Substitutions in a nanobody against an Agarivorans DUF2200 protein

The target is a DUF2200 domain-containing protein from Agarivorans, or possibly one domain of it: MKSTQEQDDQIANMVFSKIYPLYLTKVEKKARTSNELNQVISWLTGYSEAVLQKHINGSATFEAFFADATINPNAKLITGKICGYKVEEIDNPITQQVRYLDKLVDELAKGHELKKILRSA

The starting binder is a nanobody (VHH) of 120 residues: QVQLQESGGGLVQAGGSLRLSCAASGSISYINNMGWYRQAPGKQRELVAHSLRSGKTKYADSVKGRFTISRDNAKNTVYLQMNSLKPEDTAVYYCNAKPLINIGDGDDYWGQGTQVTVSS

Predicted structure:
Amino acid sequence: MKSTQEQDDQIANMVFSKIYPLYLTKVEKKARTSNELNQVISWLTGYSEAVLQKHINGSATFEAFFADATINPNAKLITGKICGYKVEEIDNPITQQVRYLDKLVDELAKGHELKKILRSA
Amino acid sequence: QVQLQESGGGLVQAGGSLRLSCAASGSISYINNMGWYRQAPGKQRELVAHSLRSGKTKYADSVKGRFTISRDNAKNTVYLQMNSLKPEDTAVYYCNAKPLINIGDGDDYWGQGTQVTVSS
Repeated sequence: MKSTQEQDDQIANMVFSKIYPLYLTKVEKKARTSNELNQVISWLTGYSEAVLQKHINGSATFEAFFADATINPNAKLITGKICGYKVEEIDNPITQQVRYLDKLVDELAKGHELKKILRSA
Repeated sequence: QVQLQESGGGLVQAGGSLRLSCAASGSISYINNMGWYRQAPGKQRELVAHSLRSGKTKYADSVKGRFTISRDNAKNTVYLQMNSLKPEDTAVYYCNAKPLINIGDGDDYWGQGTQVTVSS
């Protein structure tokens, strides 16, 4: 399934600090912790805990959030479908980065081991 | 989480009209597609119509020219105007919303369904 320009624009304009609590609720319902969620986000983005906390309390859109990130080079090992999209086939860079995060959070909620979620070459 | 509240179903004579409404509440900023599916007894659930936030629409061939979907983004509500109703339109009609990002526990959000019965 391909995303439209409209969908890509919607995703880019989502505010990270509004999404983070929803992700936290999702993983906590499955007995995972904020520490594990933050490790996943830090692994993907290269953000220190301090920078991540600023974003959690801030107003950055996903576009701005990912623009300042140093995406983990192993993010390309993240494959499979999320919301009907194959993550590895997404052309729009911001959309793909959001879908990487989406996929990793989904794996955390499904009980996957953190070591396997944080891809290693 | 998103809740969908449907209204407007009922009994109508063939050739008549009904208007279904579905209001979304909750984390609605993360919804892209909203629309209607229907399921007649013994049949698979089928798409009737859906609308993107942009207003782009798609219809099942069986309802083109008779049904019109519209969307009020300010009220987060989708409508289905059903004209020239036929007995074969008899089904439970379900509101559907598709998330843009995978938050919560489910893929799609569904209403409880509203019965539409078209008598001859």

The site on the target is mostly helical. It includes polar Glu6, Gln7 and Gln10, the largely hydrophobic Ile11, Ile19, Leu22 and Tyr23, acidic Asp102 and Asp106, and several basic residues, while loops contribute Met14, Ile82 and Cys83. Numbering runs sequentially along each chain and follows no antibody scheme.

All structures and effects on binding here are computed estimates, and none has been tested by experiment. Each mutant is made from the best design so far, the incumbent, and compared with it.

1. Problem: What does Asn102→Glu, which adds a negative charge to the binder's CDR3, do to the starting design? Solution: It is predicted to be deleterious, and the starting design stays. Neither version can be placed reliably on the target, so no contact explains the difference.

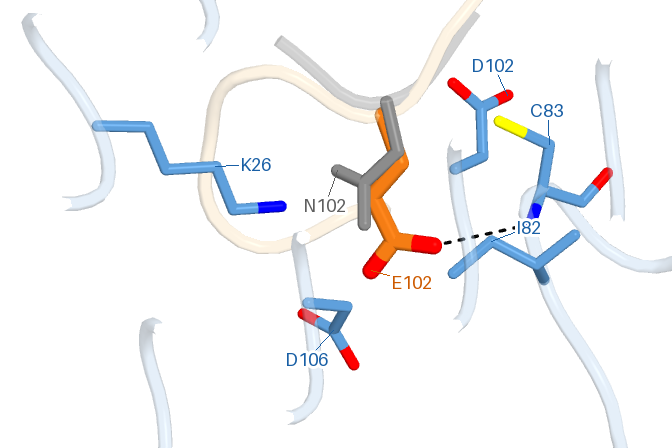
Asn102→Glu is shown with target Lys26, Asp102 and Asp106; in the close-ups the old side chain is gray, the new one orange and the target's residues blue. Only one of the repeated predictions is pictured each time, with dashes for its possible hydrogen bonds; only those that persist from model to model count as bonds in the text.

2. Problem: How does Pro99→Ile in CDR3 fare? Solution: The mutant scores below the incumbent. Replacing proline removes a restraint on the loop's backbone, but with no dependable model of either complex, the cause remains open.

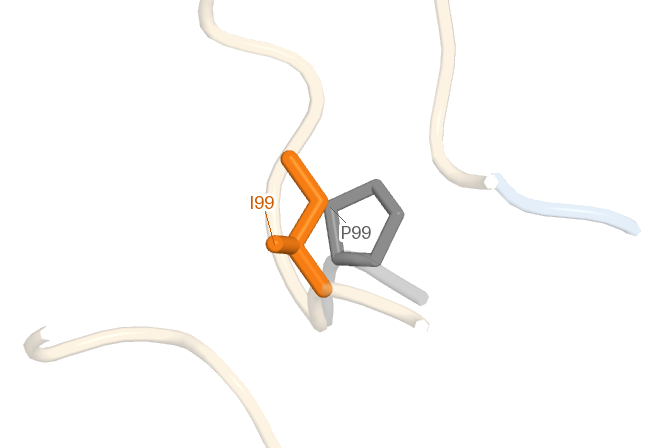
Pro99→Ile is shown, with no target residue near enough to draw.

3. Problem: What follows from Ser54→Tyr in CDR2 with Leu100→Asn and Gly104→Gln in CDR3? Solution: Predicted affinity decreases. Two positions gain bulk and a hydrophobic one turns polar, but the binding geometry is still uncertain, and no substitution can be singled out.

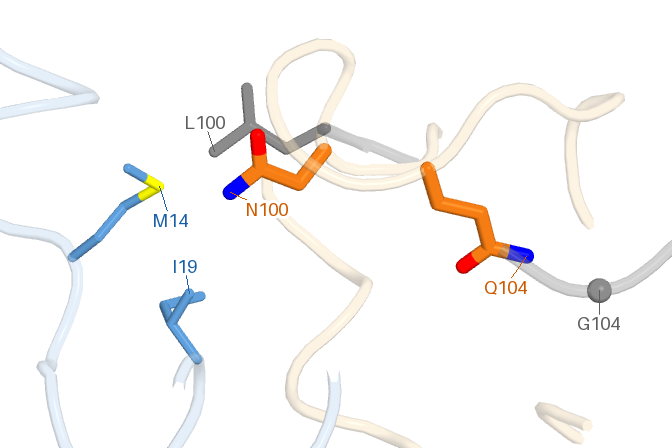
Leu100→Asn and Gly104→Gln appear with target Met14 and Ile19, the old binder overlaid on the new pose.

4. Problem: What happens when Ile101→Ala trims a CDR3 side chain to a methyl group? Solution: Computed binding goes down. The larger hydrophobic side chain may be useful here, although neither model is trustworthy enough to show what it touches.

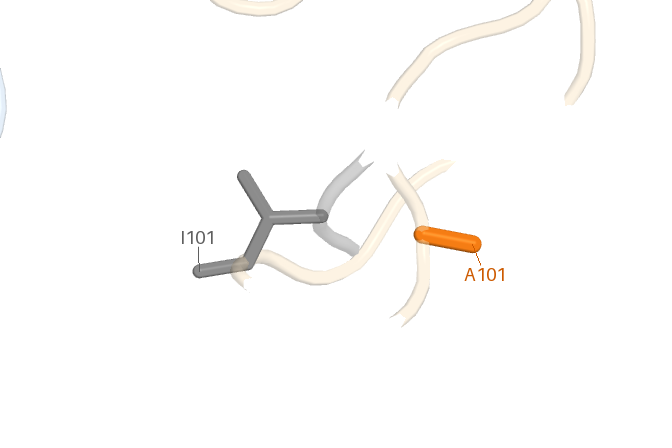
Ile101→Ala is shown with the old binder overlaid on the new pose and no target residue within drawing range.

5. Problem: What comes of Tyr30→Ile, Ser54→Ile and Asn102→Leu, one in each CDR? Solution: The combination is predicted to be deleterious, so the starting design remains the incumbent. With these three aliphatic side chains the binder still has no settled position, leaving no contacts to interpret.

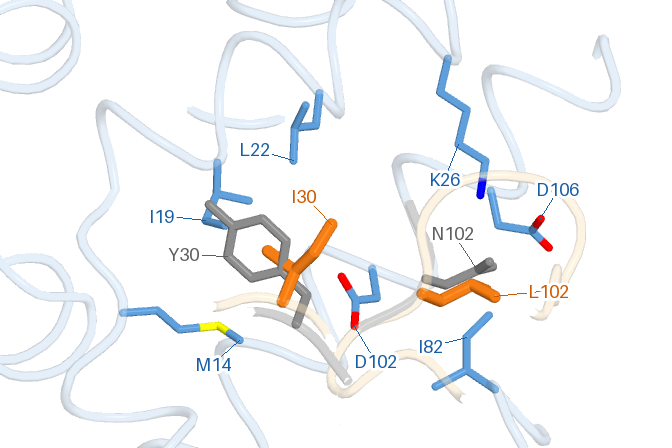
Asn102→Leu and Tyr30→Ile appear with target residues including Leu22, Lys26, Ile82 and Asp106.

6. Problem: What comes of Tyr30→Ile in CDR1 with Leu100→Ile and Asn102→Lys in CDR3? Solution: The modelled interface improves greatly, and this mutant becomes the incumbent. A well-defined complex now emerges. Binder Ile30 rests against target Leu22. Binder Ile100 nestles among target Gln7, Gln10, Ile11 and Met14, with a backbone hydrogen bond to Arg99. Binder Lys102 makes backbone hydrogen bonds to target Lys26 and Asp102, lies against Ile82 and forms a salt bridge with Asp106, despite the like charge of nearby Lys110. Lysine plausibly suits this spot because it offers both a hydrocarbon stem and a positive tip, but the gain belongs to the three substitutions together.

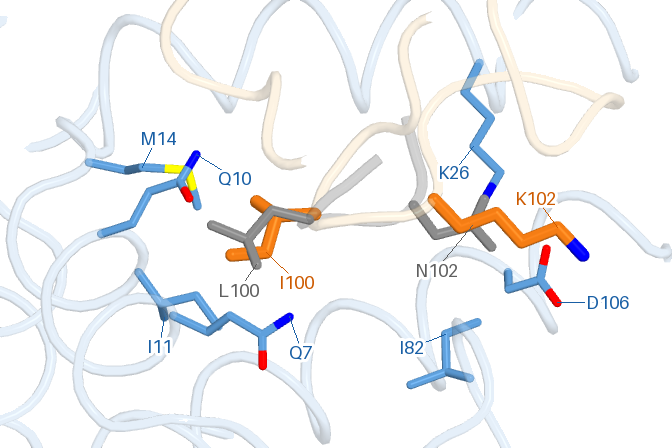
Asn102→Lys and Leu100→Ile appear with target Gln7, Gln10, Ile11, Met14, Lys26, Ile82 and Asp106.

7. Problem: How does the incumbent respond to Arg53→Lys in CDR2 with Ile101→Ala and Asp105→Asn in CDR3? Solution: Predicted affinity decreases sharply, and the binder can no longer be placed reliably. In the incumbent, Arg53 touches target Gln10, Ile101 fits against target Met14, Ile19, Tyr23 and Asp102, and Asp105 forms a salt bridge with target Lys30. Removing both hydrophobic bulk and a paired charge could explain the loss. Mutant 4 also argues against alanine at 101, though each substitution's share here is unknown.

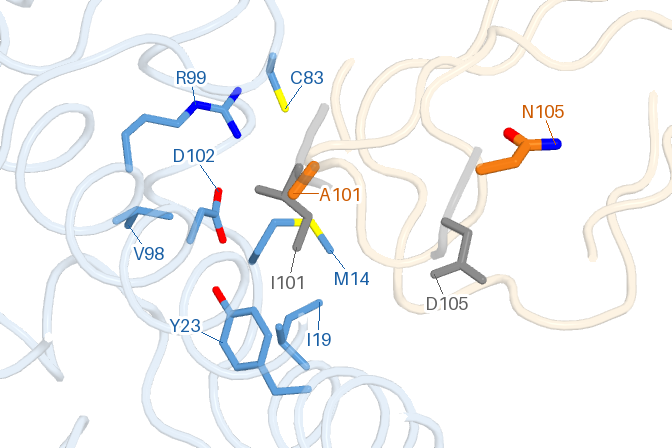
Ile101→Ala and Asp105→Asn appear with target residues including Met14, Ile19, Tyr23 and Asp102.

8. Problem: What does Arg53→Trp do on its own in CDR2? Solution: It scores below the incumbent and is dropped. Both side chains lie against target Gln10, so the contacts offer no clear explanation. One possibility is that a flexible, positive arginine suits the neighbourhood of target Glu6 better than a bulky ring does.

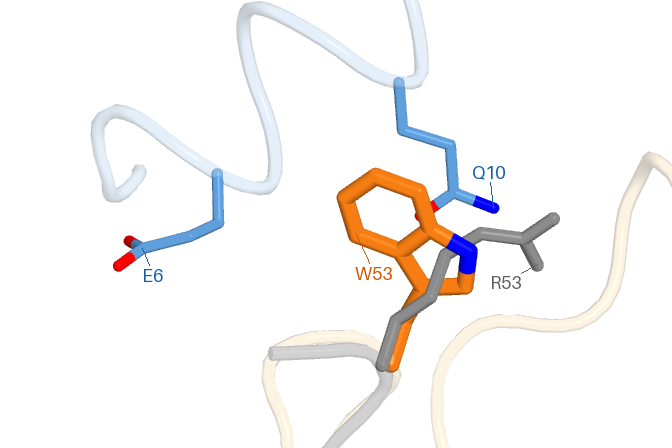
Arg53→Trp is shown beside target Glu6 and Gln10.

9. Problem: What is the effect of Ser27→Val in CDR1? Solution: Computed binding goes up, and Val27 is carried forward. Serine and valine both contact target Leu22. Valine presumably offers that leucine a more hydrophobic partner, which would help without any new target residue being reached.

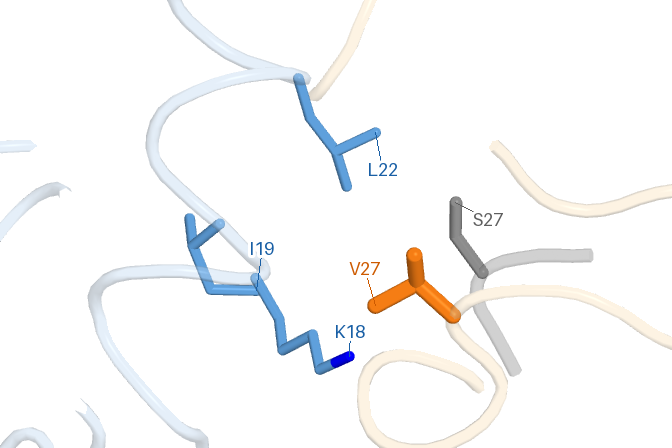
Ser27→Val is shown with target Lys18, Ile19 and Leu22.

10. Problem: How does Ile31→Leu, an exchange of isomers in CDR1, fare? Solution: It is predicted to be neutral, and the incumbent keeps Ile31. Either residue makes a backbone hydrogen bond to target Gln10, an interaction that should depend little on where the side chain branches.

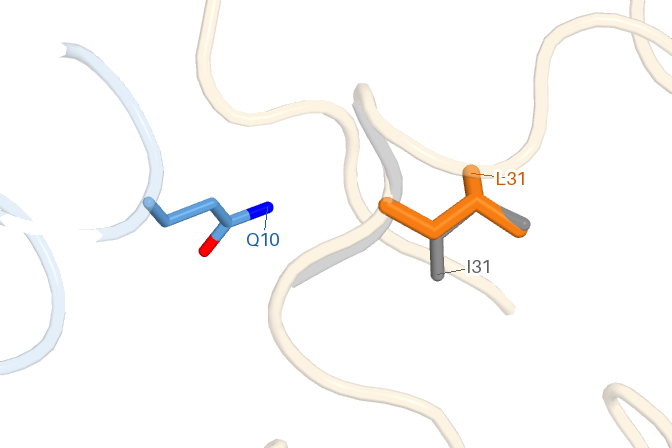
Ile31→Leu is shown beside target Gln10.

11. Problem: What happens when Leu52→Asn makes a CDR2 position polar? Solution: Predicted affinity increases, giving a new incumbent. Leucine had no consistent contact with the target, whereas asparagine just grazes target Glu6. Binder Asn32 also gains a hydrogen bond to target Gln10. The benefit may therefore be partly indirect, with a smaller, polar residue letting the neighbouring loop settle against this polar helix face.

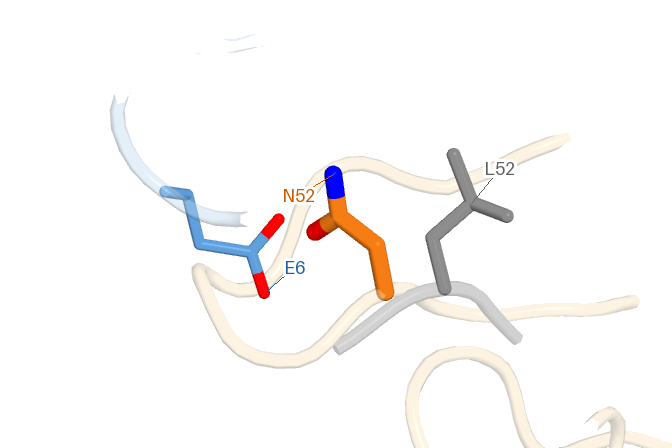
Leu52→Asn is shown beside target Glu6.

12. Problem: What results from Val27→Ser and Ser29→Phe in CDR1 with Ser54→Asn in CDR2? Solution: The set is predicted to be beneficial, and all three pass into the incumbent. Binder Phe29 keeps the backbone hydrogen bond to target Gln10 and adds packing against Lys18, Ile19 and Leu22. Binder Asn54 sits against target Glu6, which serine only brushed, and binder Asn52 closes in on it too. The restored Ser27 still touches target Leu22. An aromatic ring covering a hydrophobic patch is an attractive explanation, but it is not isolated here. Nor does this show that serine is preferable at 27, since valine scored above it in mutant 9.

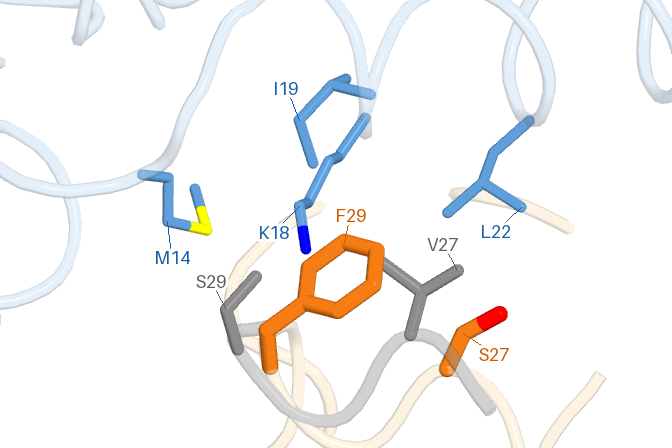
Ser29→Phe and Val27→Ser appear with target Met14, Lys18, Ile19 and Leu22.

13. Problem: What do Ser27→Asn and Asn32→Thr in CDR1 do alongside Ile101→Val in CDR3? Solution: The modelled interface deteriorates, and the incumbent stands. Binder Val101, one carbon smaller, keeps target Asp102 but no longer reaches Ile19 or Tyr23. Binder Thr32 hydrogen-bonds to target Gln7 and Gln10 instead of Glu6 and Gln10, while binder Asn27 still meets target Leu22. Target Glu6 also loses its packing with binder Asn52 and trades a backbone hydrogen bond with binder Arg53 for a salt bridge. Lost hydrophobic contact at 101 would fit the alanine mutants, but the polar rearrangement may matter as well.

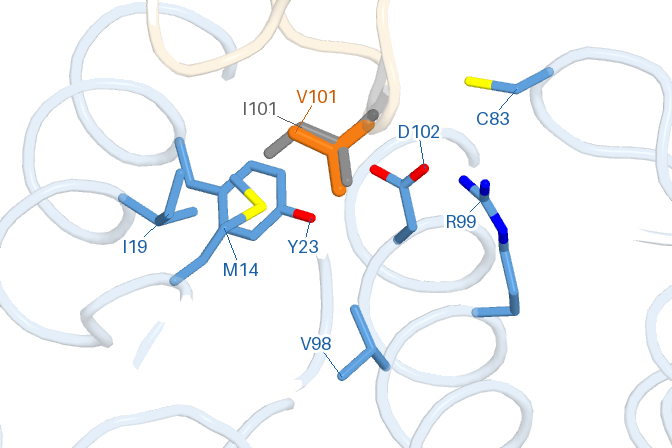
Ile101→Val is shown with target residues including Ile19, Tyr23 and Asp102.

14. Problem: Where do Phe29→Leu and Ile31→Val in CDR1, with Asn54→Tyr in CDR2, leave the design? Solution: It scores far below the incumbent. Binder positions 29 and 31 keep their backbone hydrogen bonds to target Gln10, but leucine lacks the ring's contacts with target Lys18, Ile19 and Leu22. Binder Tyr54 still lies against target Glu6, although binder Arg53 loses its backbone hydrogen bond there, and binder Ile101 picks up target Met14. Uncovering the hydrophobic patch is a likely cost, though it cannot be separated from the other changes.

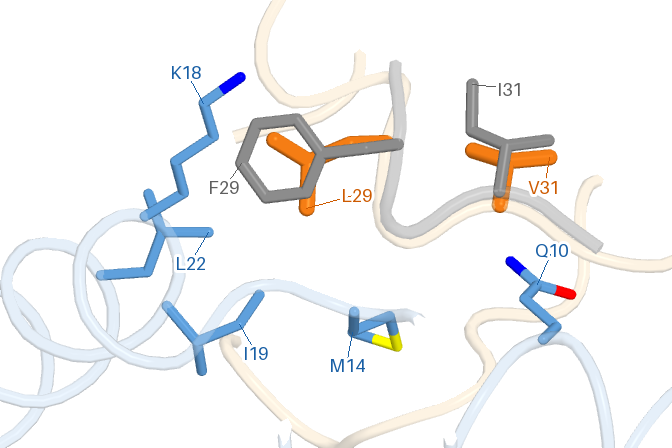
Phe29→Leu and Ile31→Val appear with target Gln10, Met14, Lys18, Ile19 and Leu22.

15. Problem: What does a positive charge in CDR2, from Asn54→Lys, do? Solution: Computed binding is essentially unchanged, so Asn54 stays. Lysine rests against target Glu6 as asparagine does, and no salt bridge appears. Placing opposite charges near each other does not guarantee a gain.

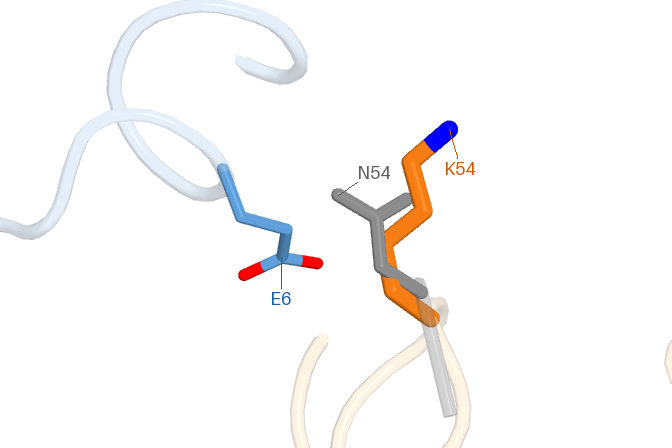
Asn54→Lys is shown beside target Glu6.

16. Problem: How do Phe29→Trp, Asn54→Tyr and Ile100→Glu, one in each CDR, fare together? Solution: They are predicted to be strongly deleterious, and no dependable complex remains. In the incumbent, Phe29 covers target Lys18, Ile19 and Leu22, Asn54 meets target Glu6, and Ile100 lies in a patch that includes target Ile11 and Met14. Burying a carboxylate in that patch would probably be costly, and the larger rings may fit poorly, but the uncertain model cannot distinguish these causes.

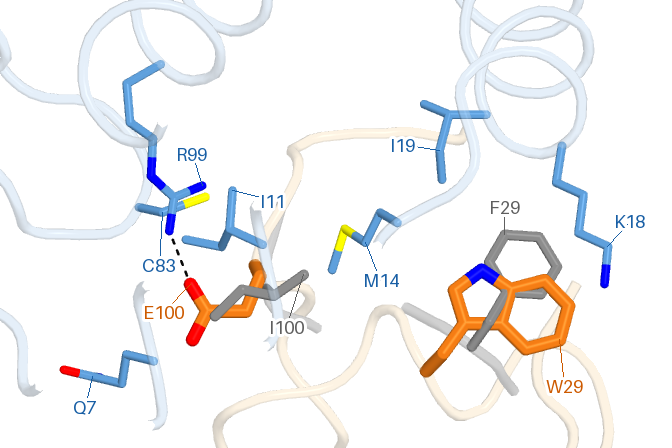
Ile100→Glu and Phe29→Trp appear with target residues including Ile11, Met14, Lys18 and Ile19.

17. Problem: What follows from Arg53→Tyr in CDR2 with Lys102→Glu and Gly104→Pro in CDR3? Solution: Computed binding goes down steeply, and the binder shifts on the target. Binder Glu102 retains the backbone hydrogen bonds and the contact with target Ile82, and adds a hydrogen bond to the backbone of target Cys83. However, it faces target Asp106 with a like charge where lysine made a salt bridge. Binder Tyr53 touches target Gln10 and Met14 but loses the backbone bond to Glu6, and binder Pro104, like glycine, only skims target Lys26. Binder Ser27 leaves target Leu22, and binder Phe29 lets go of target Gln10 and Lys18. New contacts from binder Asn33, Asn52 and Ile101 do not make up the difference. Charge repulsion is a plausible contributor, consistent with mutant 1, though all three substitutions may play a part.

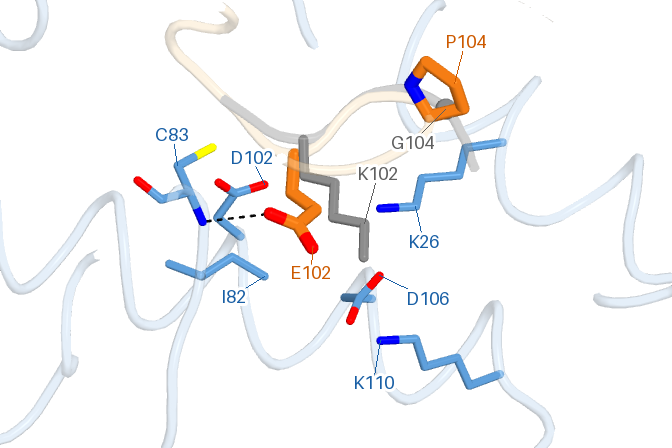
Lys102→Glu and Gly104→Pro appear with target Lys26, Ile82, Cys83, Asp102, Asp106 and Lys110.

The best design overall is mutant 12: QVQLQESGGGLVQAGGSLRLSCAASGSIFIINNMGWYRQAPGKQRELVAHSNRNGKTKYADSVKGRFTISRDNAKNTVYLQMNSLKPEDTAVYYCNAKPIIKIGDGDDYWGQGTQVTVSS

It scores far above the starting design, and its interface is modelled with confidence. It carries Ser29→Phe, Tyr30→Ile, Leu52→Asn, Ser54→Asn, Leu100→Ile and Asn102→Lys.

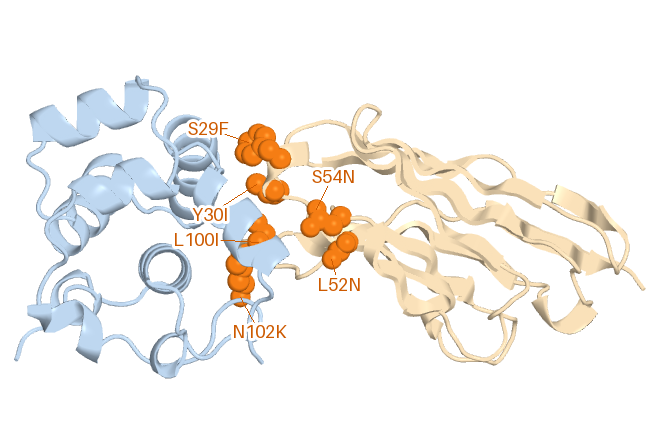
The whole final complex is shown with the target pale blue, the binder pale orange and the side chains that differ from the start as orange spheres.

What, then, does this target want from a binder? The predictions favor a CDR3 that combines hydrophobic packing with matched charges. Isoleucines at binder positions 100, 101 and 103 cover target Ile11, Met14, Ile19, Leu22 and Tyr23, while binder Lys102 pairs with target Asp106 and binder Asp105 with target Lys30.

In CDR1 they favor phenylalanine at 29 over target Lys18, Ile19 and Leu22, and a small residue at 27, where valine helped on its own but is untested alongside Phe29. Position 31 bonds through the backbone and accepts isoleucine or leucine. Facing target Glu6 and Gln10, they favor polar binder residues: asparagine at 32 and 52, arginine at 53, and asparagine or lysine at 54.

Single substitutions argue against isoleucine at binder position 99, alanine at 101 and glutamate at 102, all judged without a reliable complex, and against tryptophan at 53. Combined substitutions suggest, less directly, avoiding polar or acidic residues at 100, valine at 101, leucine or tryptophan at 29, tyrosine at 54 and loss of the charge at 105.